# Substitutions in a minibinder for L-rhamnose mutarotase

The target was L-rhamnose mutarotase from Actinomycetes.

Target sequence: MVQRYGMLIRLRPERREEYLRLHAAVWPAVERTLREANIRNFSIFLHDDLLFGYYEYVGEDHDADQARIAADPETQRWWKLTDPCQESLSPREGGAWWTPMEEVWHLAPESLVDEEAP

Starting minibinder: SAAADELSEEEQEEARELIRRLERLILRALRASKGDEEKSDAFYYALRLLHMIAYWFNKRPERSAFRGLRYILERVREAQ

All structures and binding effects here were computed rather than measured, and they may not hold in reality.

## R48L+A54L

According to the structural model, R48L+A54L decreased binding to the target. Both substitutions put leucine on the binder's second helix, one removing a positive charge and the other enlarging a small side chain. Neither design could be placed reliably on the target, so contacts could not explain the loss. The starting design remained the current lead.

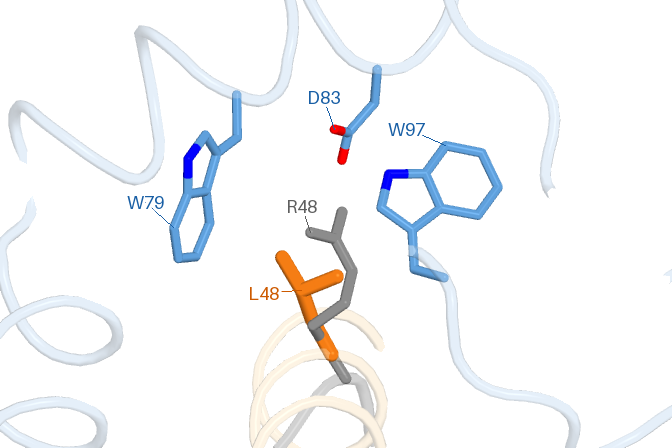
R48L is shown with the old side chain in gray, the new one in orange, and target residues Trp79, Asp83 and Trp97 in blue. Throughout, dashed lines are the polar contacts of just the one model drawn; a bond that most other predictions lack is treated as absent in the text.

## Y45V

The Y45V substitution reduced predicted affinity for the target. It exchanged a large aromatic side chain on helix 2 for a short, branched one. Losing the ring may have cost packing surface, but the binding geometry was uncertain both before and after.

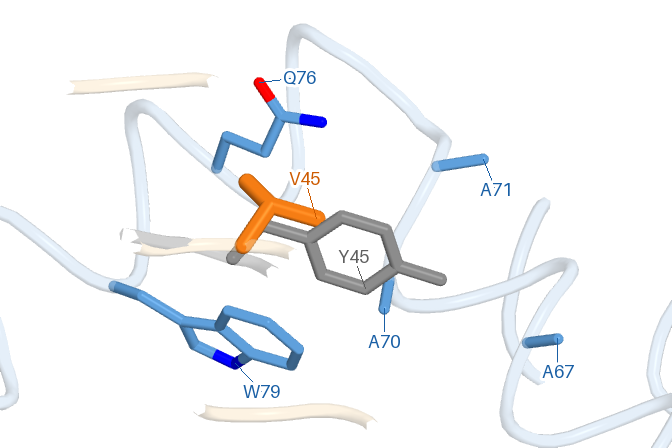
Y45V is shown with target residues Ala67, Ala70, Ala71, Gln76 and Trp79.

## M52Q

With M52Q, predicted affinity rose far above that of the current lead. The binder now had a well-defined position, in which Gln52 on helix 2 hydrogen-bonded to the backbone of target Trp98. Glutamine has about the reach of methionine but ends in a polar amide, which plausibly suited that backbone better. This mutant became the current lead.

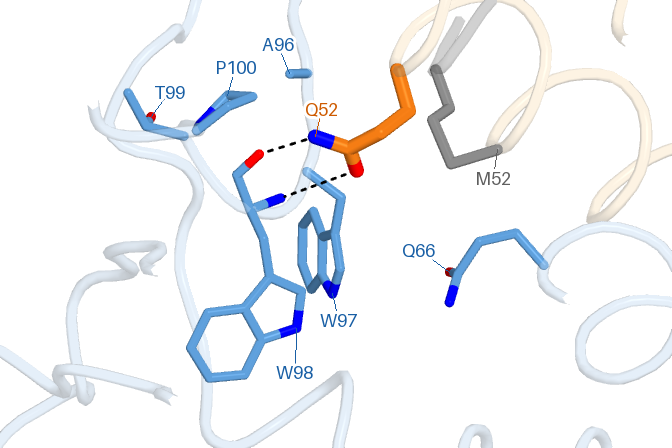
M52Q appears beside target Gln66 and the stretch from Ala96 to Pro100.

## Y45F

Following Y45F, the binder was expected to bind about as strongly as before. Its Tyr45 had rested against target Gln76 and Trp79 and hydrogen-bonded to Asp83. Phenylalanine lost that bond, kept the packing and also reached target Lys80. Elsewhere, binder Asp41, Leu49 and Tyr71 gained contacts with target Lys80, Ala70 and Arg68, respectively. The hydroxyl seemed dispensable, though the current lead kept its tyrosine.

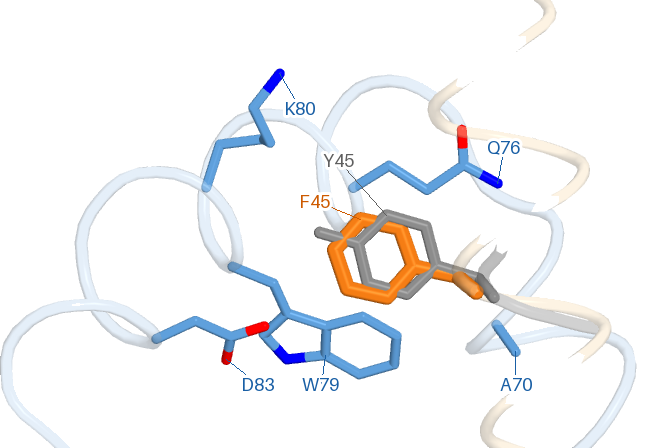
Y45F is drawn with target residues Gln76, Trp79, Lys80 and Asp83.

## L49P+W56Q

Next came L49P+W56Q, predicted to be a much tighter binder than the current lead. On helix 2, Leu49 had touched target Gln66 and Ala67, whereas proline sat against Ala67 and Ala70. Binder Trp56 had leaned on target Pro100, while glutamine only grazed Pro100 and Asp63.

Binder Arg48 gained packing with target Trp79, as did binder Tyr71 with target Arg68, although the hydrogen bonds from binder Tyr45 and Gln52 disappeared. Proline often bends a helix, so the binder may have settled differently. Neither substitution was tested alone, and both were carried forward.

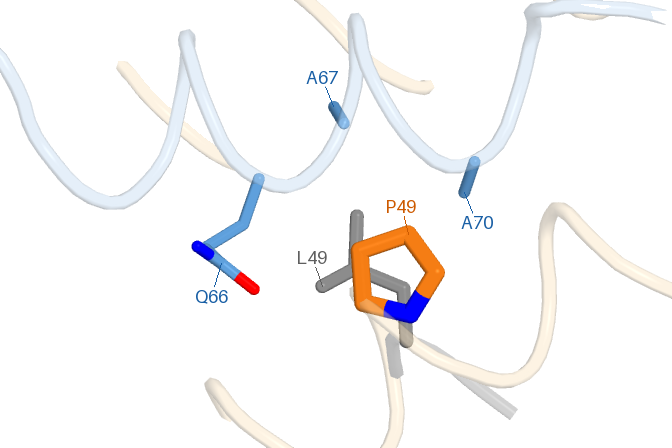
L49P is shown with target residues Gln66, Ala67 and Ala70.

## I53M+Y71F

The I53M+Y71F mutant was predicted to bind less avidly than the current lead. Methionine on helix 2 touched target Asp63, just as Ile53 had. On helix 3, phenylalanine kept Tyr71's contacts with target Ala67 and Arg68 but lost Ala64. Binder Ile72 and Arg75 gained packing with target Ala67 and Ala71, respectively, so the contacts were mixed and neither substitution could be blamed alone.

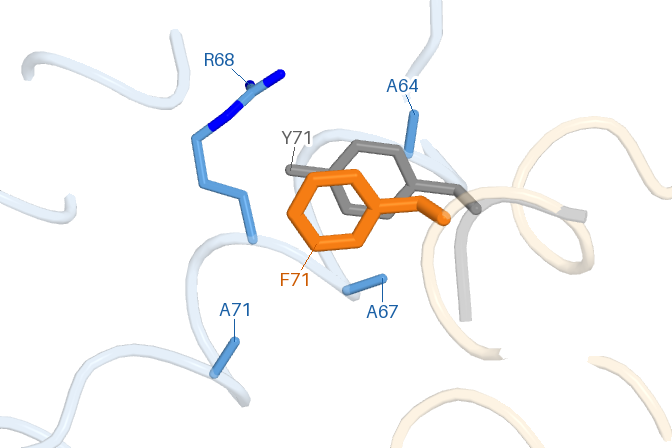
Y71F appears with target residues Ala64, Ala67, Arg68 and Ala71.

## Y45I

In the structural model, Y45I sharply decreased binding. Binder Tyr45 had lain against target Gln76 and Trp79, but with isoleucine no reliable binding arrangement emerged. Together with the valine result, this suggested that a branched hydrophobic side chain could not stand in for a flat ring.

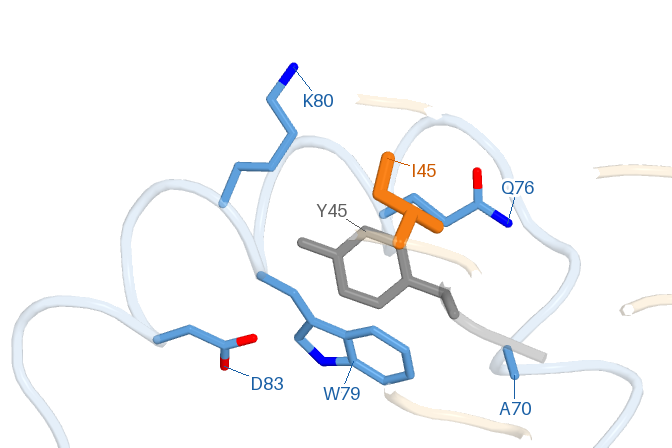
Y45I is drawn with target residues Gln76, Trp79, Lys80 and Asp83.

## I53R

The I53R substitution reduced computed affinity. Binder Ile53 had packed against target Asp63, and arginine formed a salt bridge with it instead, while binder Tyr71 lost contact with target Arg68. Pairing opposite charges requires both to shed some water, and this pair may not have repaid that cost.

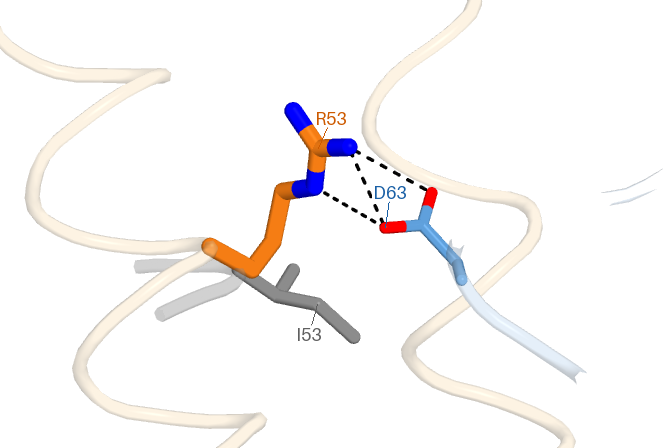
I53R is shown beside target Asp63.

## Y45K

With Y45K, predicted affinity fell far below that of the current lead. The ring that had met target Gln76 and Trp79 gave way to a flexible, charged chain, and the binder's placement became uncertain. Lysine probably offered a poor packing surface, even with the target's acidic Asp83 nearby.

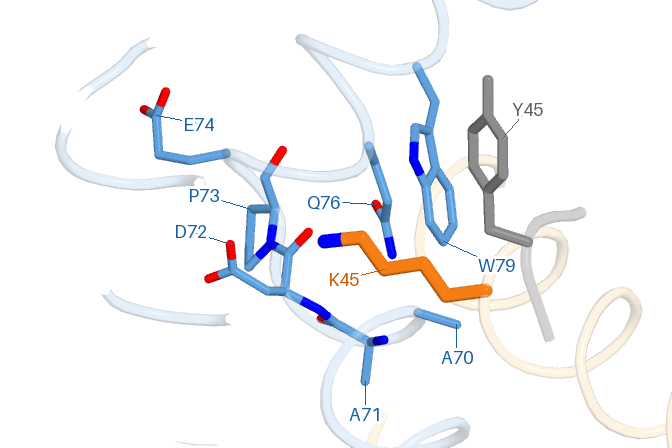
Y45K is laid onto the earlier design's pose, with target residues including Ala70, Gln76 and Trp79.

## Y71V

Following Y71V, the binder was predicted to bind more strongly. Valine on helix 3 touched the same target residues as tyrosine had: Ala64, Ala67 and Arg68. Binder Tyr45 also reached target Lys80, and binder Arg75 met target Ala71, although it came close to the like charge of target Arg68. A compact nonpolar side chain may have fitted this alanine-rich surface more snugly. Y71V joined the current lead.

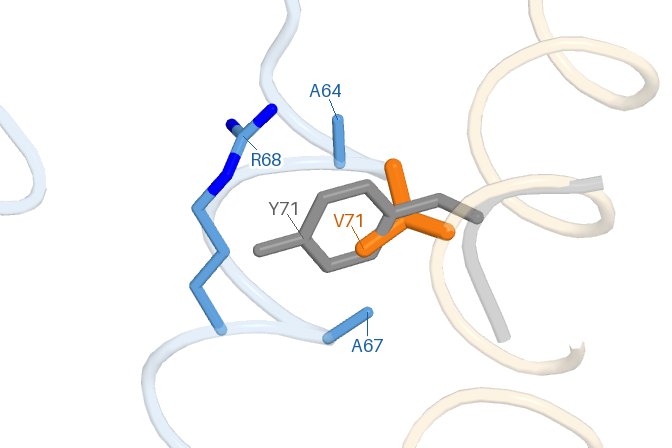
Y71V appears with target residues Ala64, Ala67 and Arg68.

## Y45M

The next mutant, Y45M, was modelled as a much looser binder than the current lead. Methionine preserved the packing with target Gln76 and Trp79 but lost Lys80. Binder Val71 and Arg75 both drew away from target Arg68, while binder Arg63 gained a salt bridge to target Asp63. Even a long hydrophobic side chain apparently could not replace the ring.

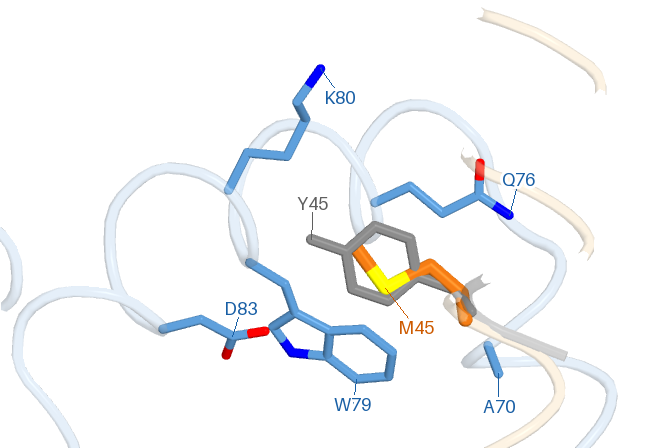
Y45M is shown with target residues Gln76, Trp79, Lys80 and Asp83.

## E37D+R48E

The E37D+R48E mutant was expected to bind far less avidly than the current lead. On helix 2, Glu37 had formed a salt bridge with target Lys80, while binder Arg48 had paired with target Asp83 and lain against Trp79 and Trp97. The mutant had no dependable position on the target. Reversing a charge beside Asp83 probably caused repulsion, but shortening Glu37 could also have contributed.

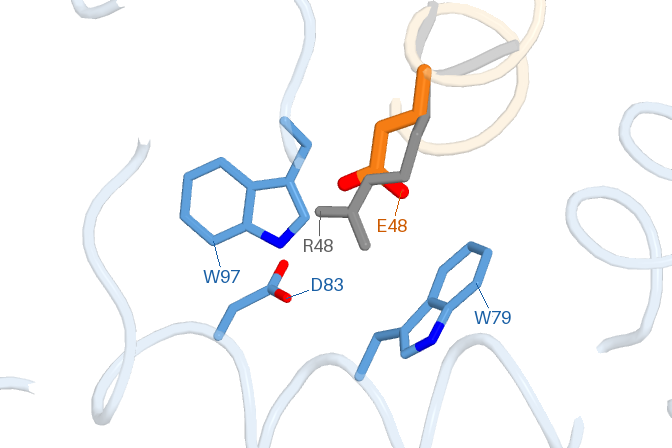
R48E is laid onto the earlier design's pose, with target residues Trp79, Asp83 and Trp97.

## G68N

According to the model, G68N greatly decreased binding. Gly68 on helix 3 had only brushed target Asp63, Ala64 and Ala67. Asparagine pressed against Asp63 and hydrogen-bonded to it, but binder Tyr45, Arg67 and Val71 lost their respective contacts with target Lys80, Asp61 and Ala67. Glycine has no side chain, and adding one may have wedged the surfaces apart.

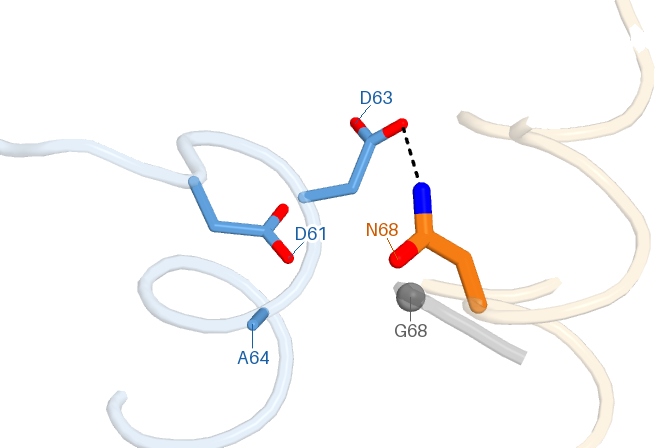
G68N is drawn with target residues Asp61, Asp63 and Ala64.

## V71E

The V71E substitution severely reduced predicted affinity. Glutamate retained valine's packing against target Ala64, Ala67 and Arg68 and added a salt bridge to Arg68, so the contacts alone did not explain the drop. One possibility was that partly burying a charge against the alanines cost more than the bridge returned.

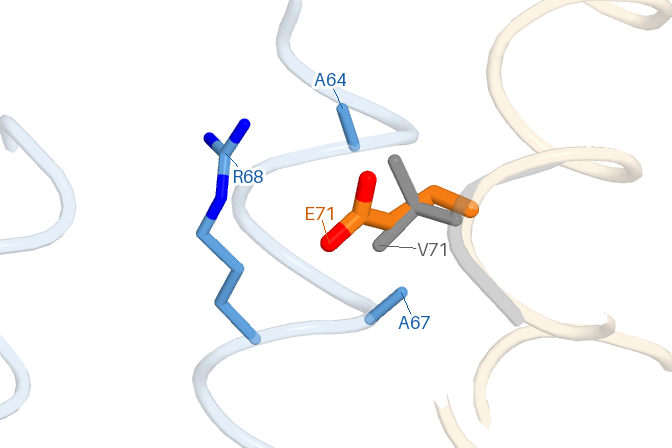
V71E is shown with target residues Ala64, Ala67 and Arg68.

## E38I

With E38I, computed affinity was lowered relative to the current lead. Glu38 on helix 2 had made only glancing contact with target Arg77, and isoleucine found no consistent partner. The acid may have supplied a longer-range attraction to that arginine, or simply suited an exposed position better.

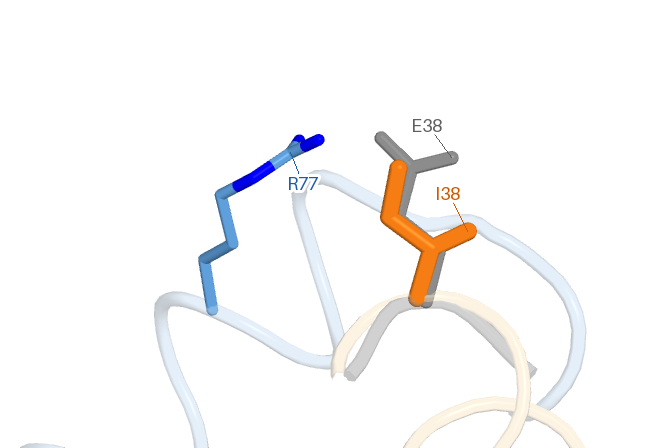
E38I appears with target Arg77.

## Y45F+R75N

Following Y45F+R75N, the binder was predicted to bind more strongly. Phe45 kept tyrosine's packing with target Gln76, Trp79 and Lys80. On helix 3, Asn75 preserved the contact with target Ala71, removed the positive charge near target Arg68 and hydrogen-bonded to the backbone of target Ala67. Binder Asp41 also gained packing with target Lys80, and Arg63 in the binder's loop paired with target Asp63.

Y45F alone had been neutral, which hinted at a benefit from R75N, but that comparison came from an earlier background. Both substitutions entered the current lead.

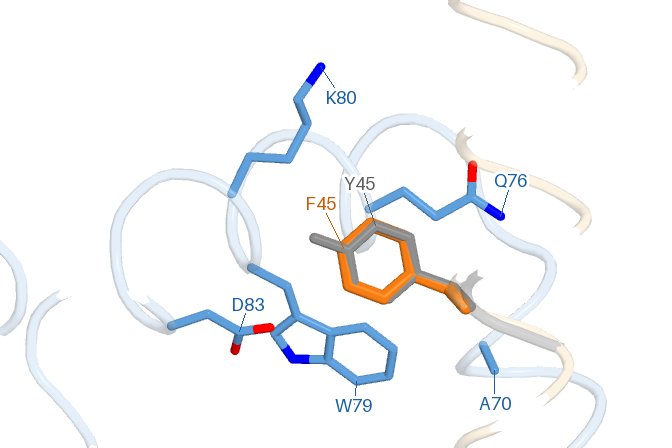
Y45F is shown with target residues Ala70, Gln76, Trp79, Lys80 and Asp83.

## A42F+F45Y

Next was A42F+F45Y, a looser binder than the current lead in the prediction. Ala42 on helix 2 had scarcely reached target Gln76, whereas phenylalanine met target Ala71. Binder Tyr45 kept Phe45's packing and added hydrogen bonds to target Asp83 and the backbone of Lys80. Binder Gln56 gained packing with target Pro100, but binder Arg63 lost its salt bridge. With so much gained, the contacts gave no clear explanation.

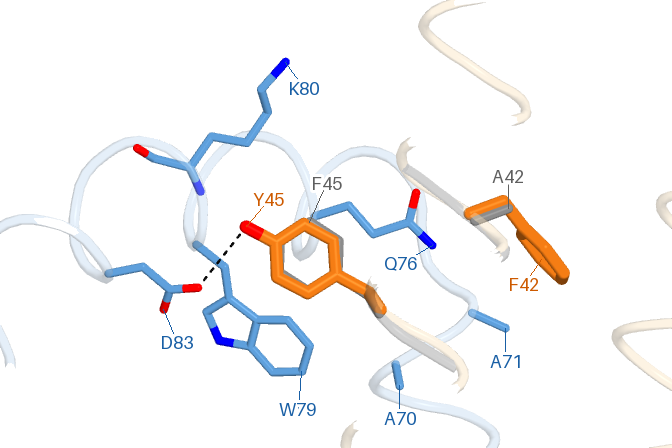
A42F+F45Y is drawn with target residues Ala71, Gln76, Trp79, Lys80 and Asp83.

## F45Y+N75L

The F45Y+N75L mutant was predicted to bind less avidly than the current lead. Tyrosine kept the contacts with target Gln76 and Trp79 but lost Lys80. Leucine packed against target Ala67 and Ala71 but could not make asparagine's hydrogen bond. Binder Asp41 and Val71 lost packing with target Lys80 and Ala67, respectively, and binder Arg63 lost its salt bridge. The result was consistent with a useful role for Asn75, without isolating it.

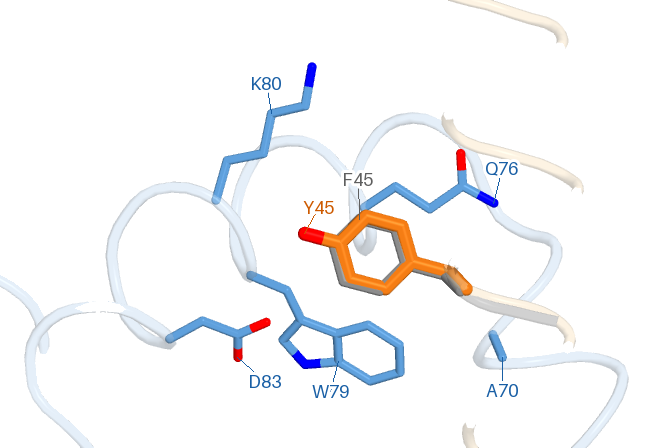
F45Y appears with target residues Gln76, Trp79, Lys80 and Asp83.

## The final design

The best design overall was the Y45F+R75N mutant, which carried Y45F+L49P+M52Q+W56Q+Y71V+R75N relative to the start. It was predicted to bind far better than the starting design, with a confidently modelled interface.

Final sequence: SAAADELSEEEQEEARELIRRLERLILRALRASKGDEEKSDAFYFALRPLHQIAYQFNKRPERSAFRGLRVILENVREAQ

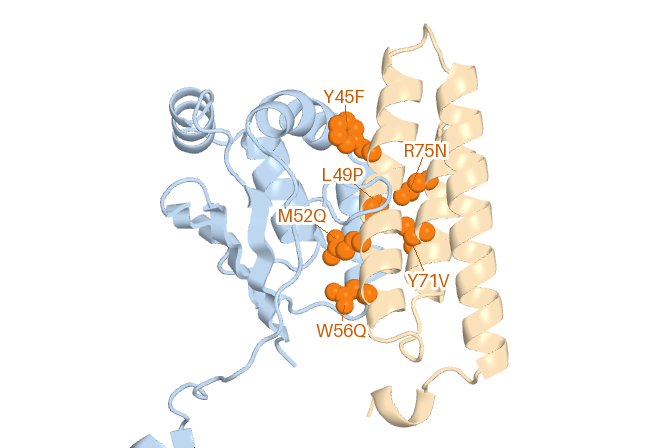
The whole final complex is shown with the target in pale blue, the binder in pale orange and the side chains that differ from the start as orange spheres.

## What this target wants from a binder

On helix 2, the predictions favored an aromatic ring at position 45, against target Gln76, Trp79 and Lys80. Phenylalanine and tyrosine both served, while valine, isoleucine, methionine and lysine did not. Complementary charges flanked the ring: binder Glu37 and Asp41 paired with target Lys80, and binder Arg48 paired with target Asp83 while lying against Trp79 and Trp97.

Farther along the binder, the predictions favored glutamine over methionine at 52, Pro49 and Gln56 as a pair, and keeping Ile53. Binder His51 and Tyr55 covered the target loop at Gly94, Ala96 and Pro100, and binder Arg63 and Arg67 met target Asp63 and Asp61, though these four binder positions were never varied.

On helix 3, compact side chains were favored against the target's alanine-rich helix: glycine at 68, valine at 71 and, alongside Phe45, a neutral asparagine at 75 that could hydrogen-bond to the target backbone.

The predictions argued against losing the ring at binder position 45, crowding 68, replacing Glu38 with isoleucine, or disturbing the charge pairs at 37 and 48 together. They also argued against judging a substitution by a new polar contact alone: I53R, G68N and V71E each made one, and each lowered predicted affinity.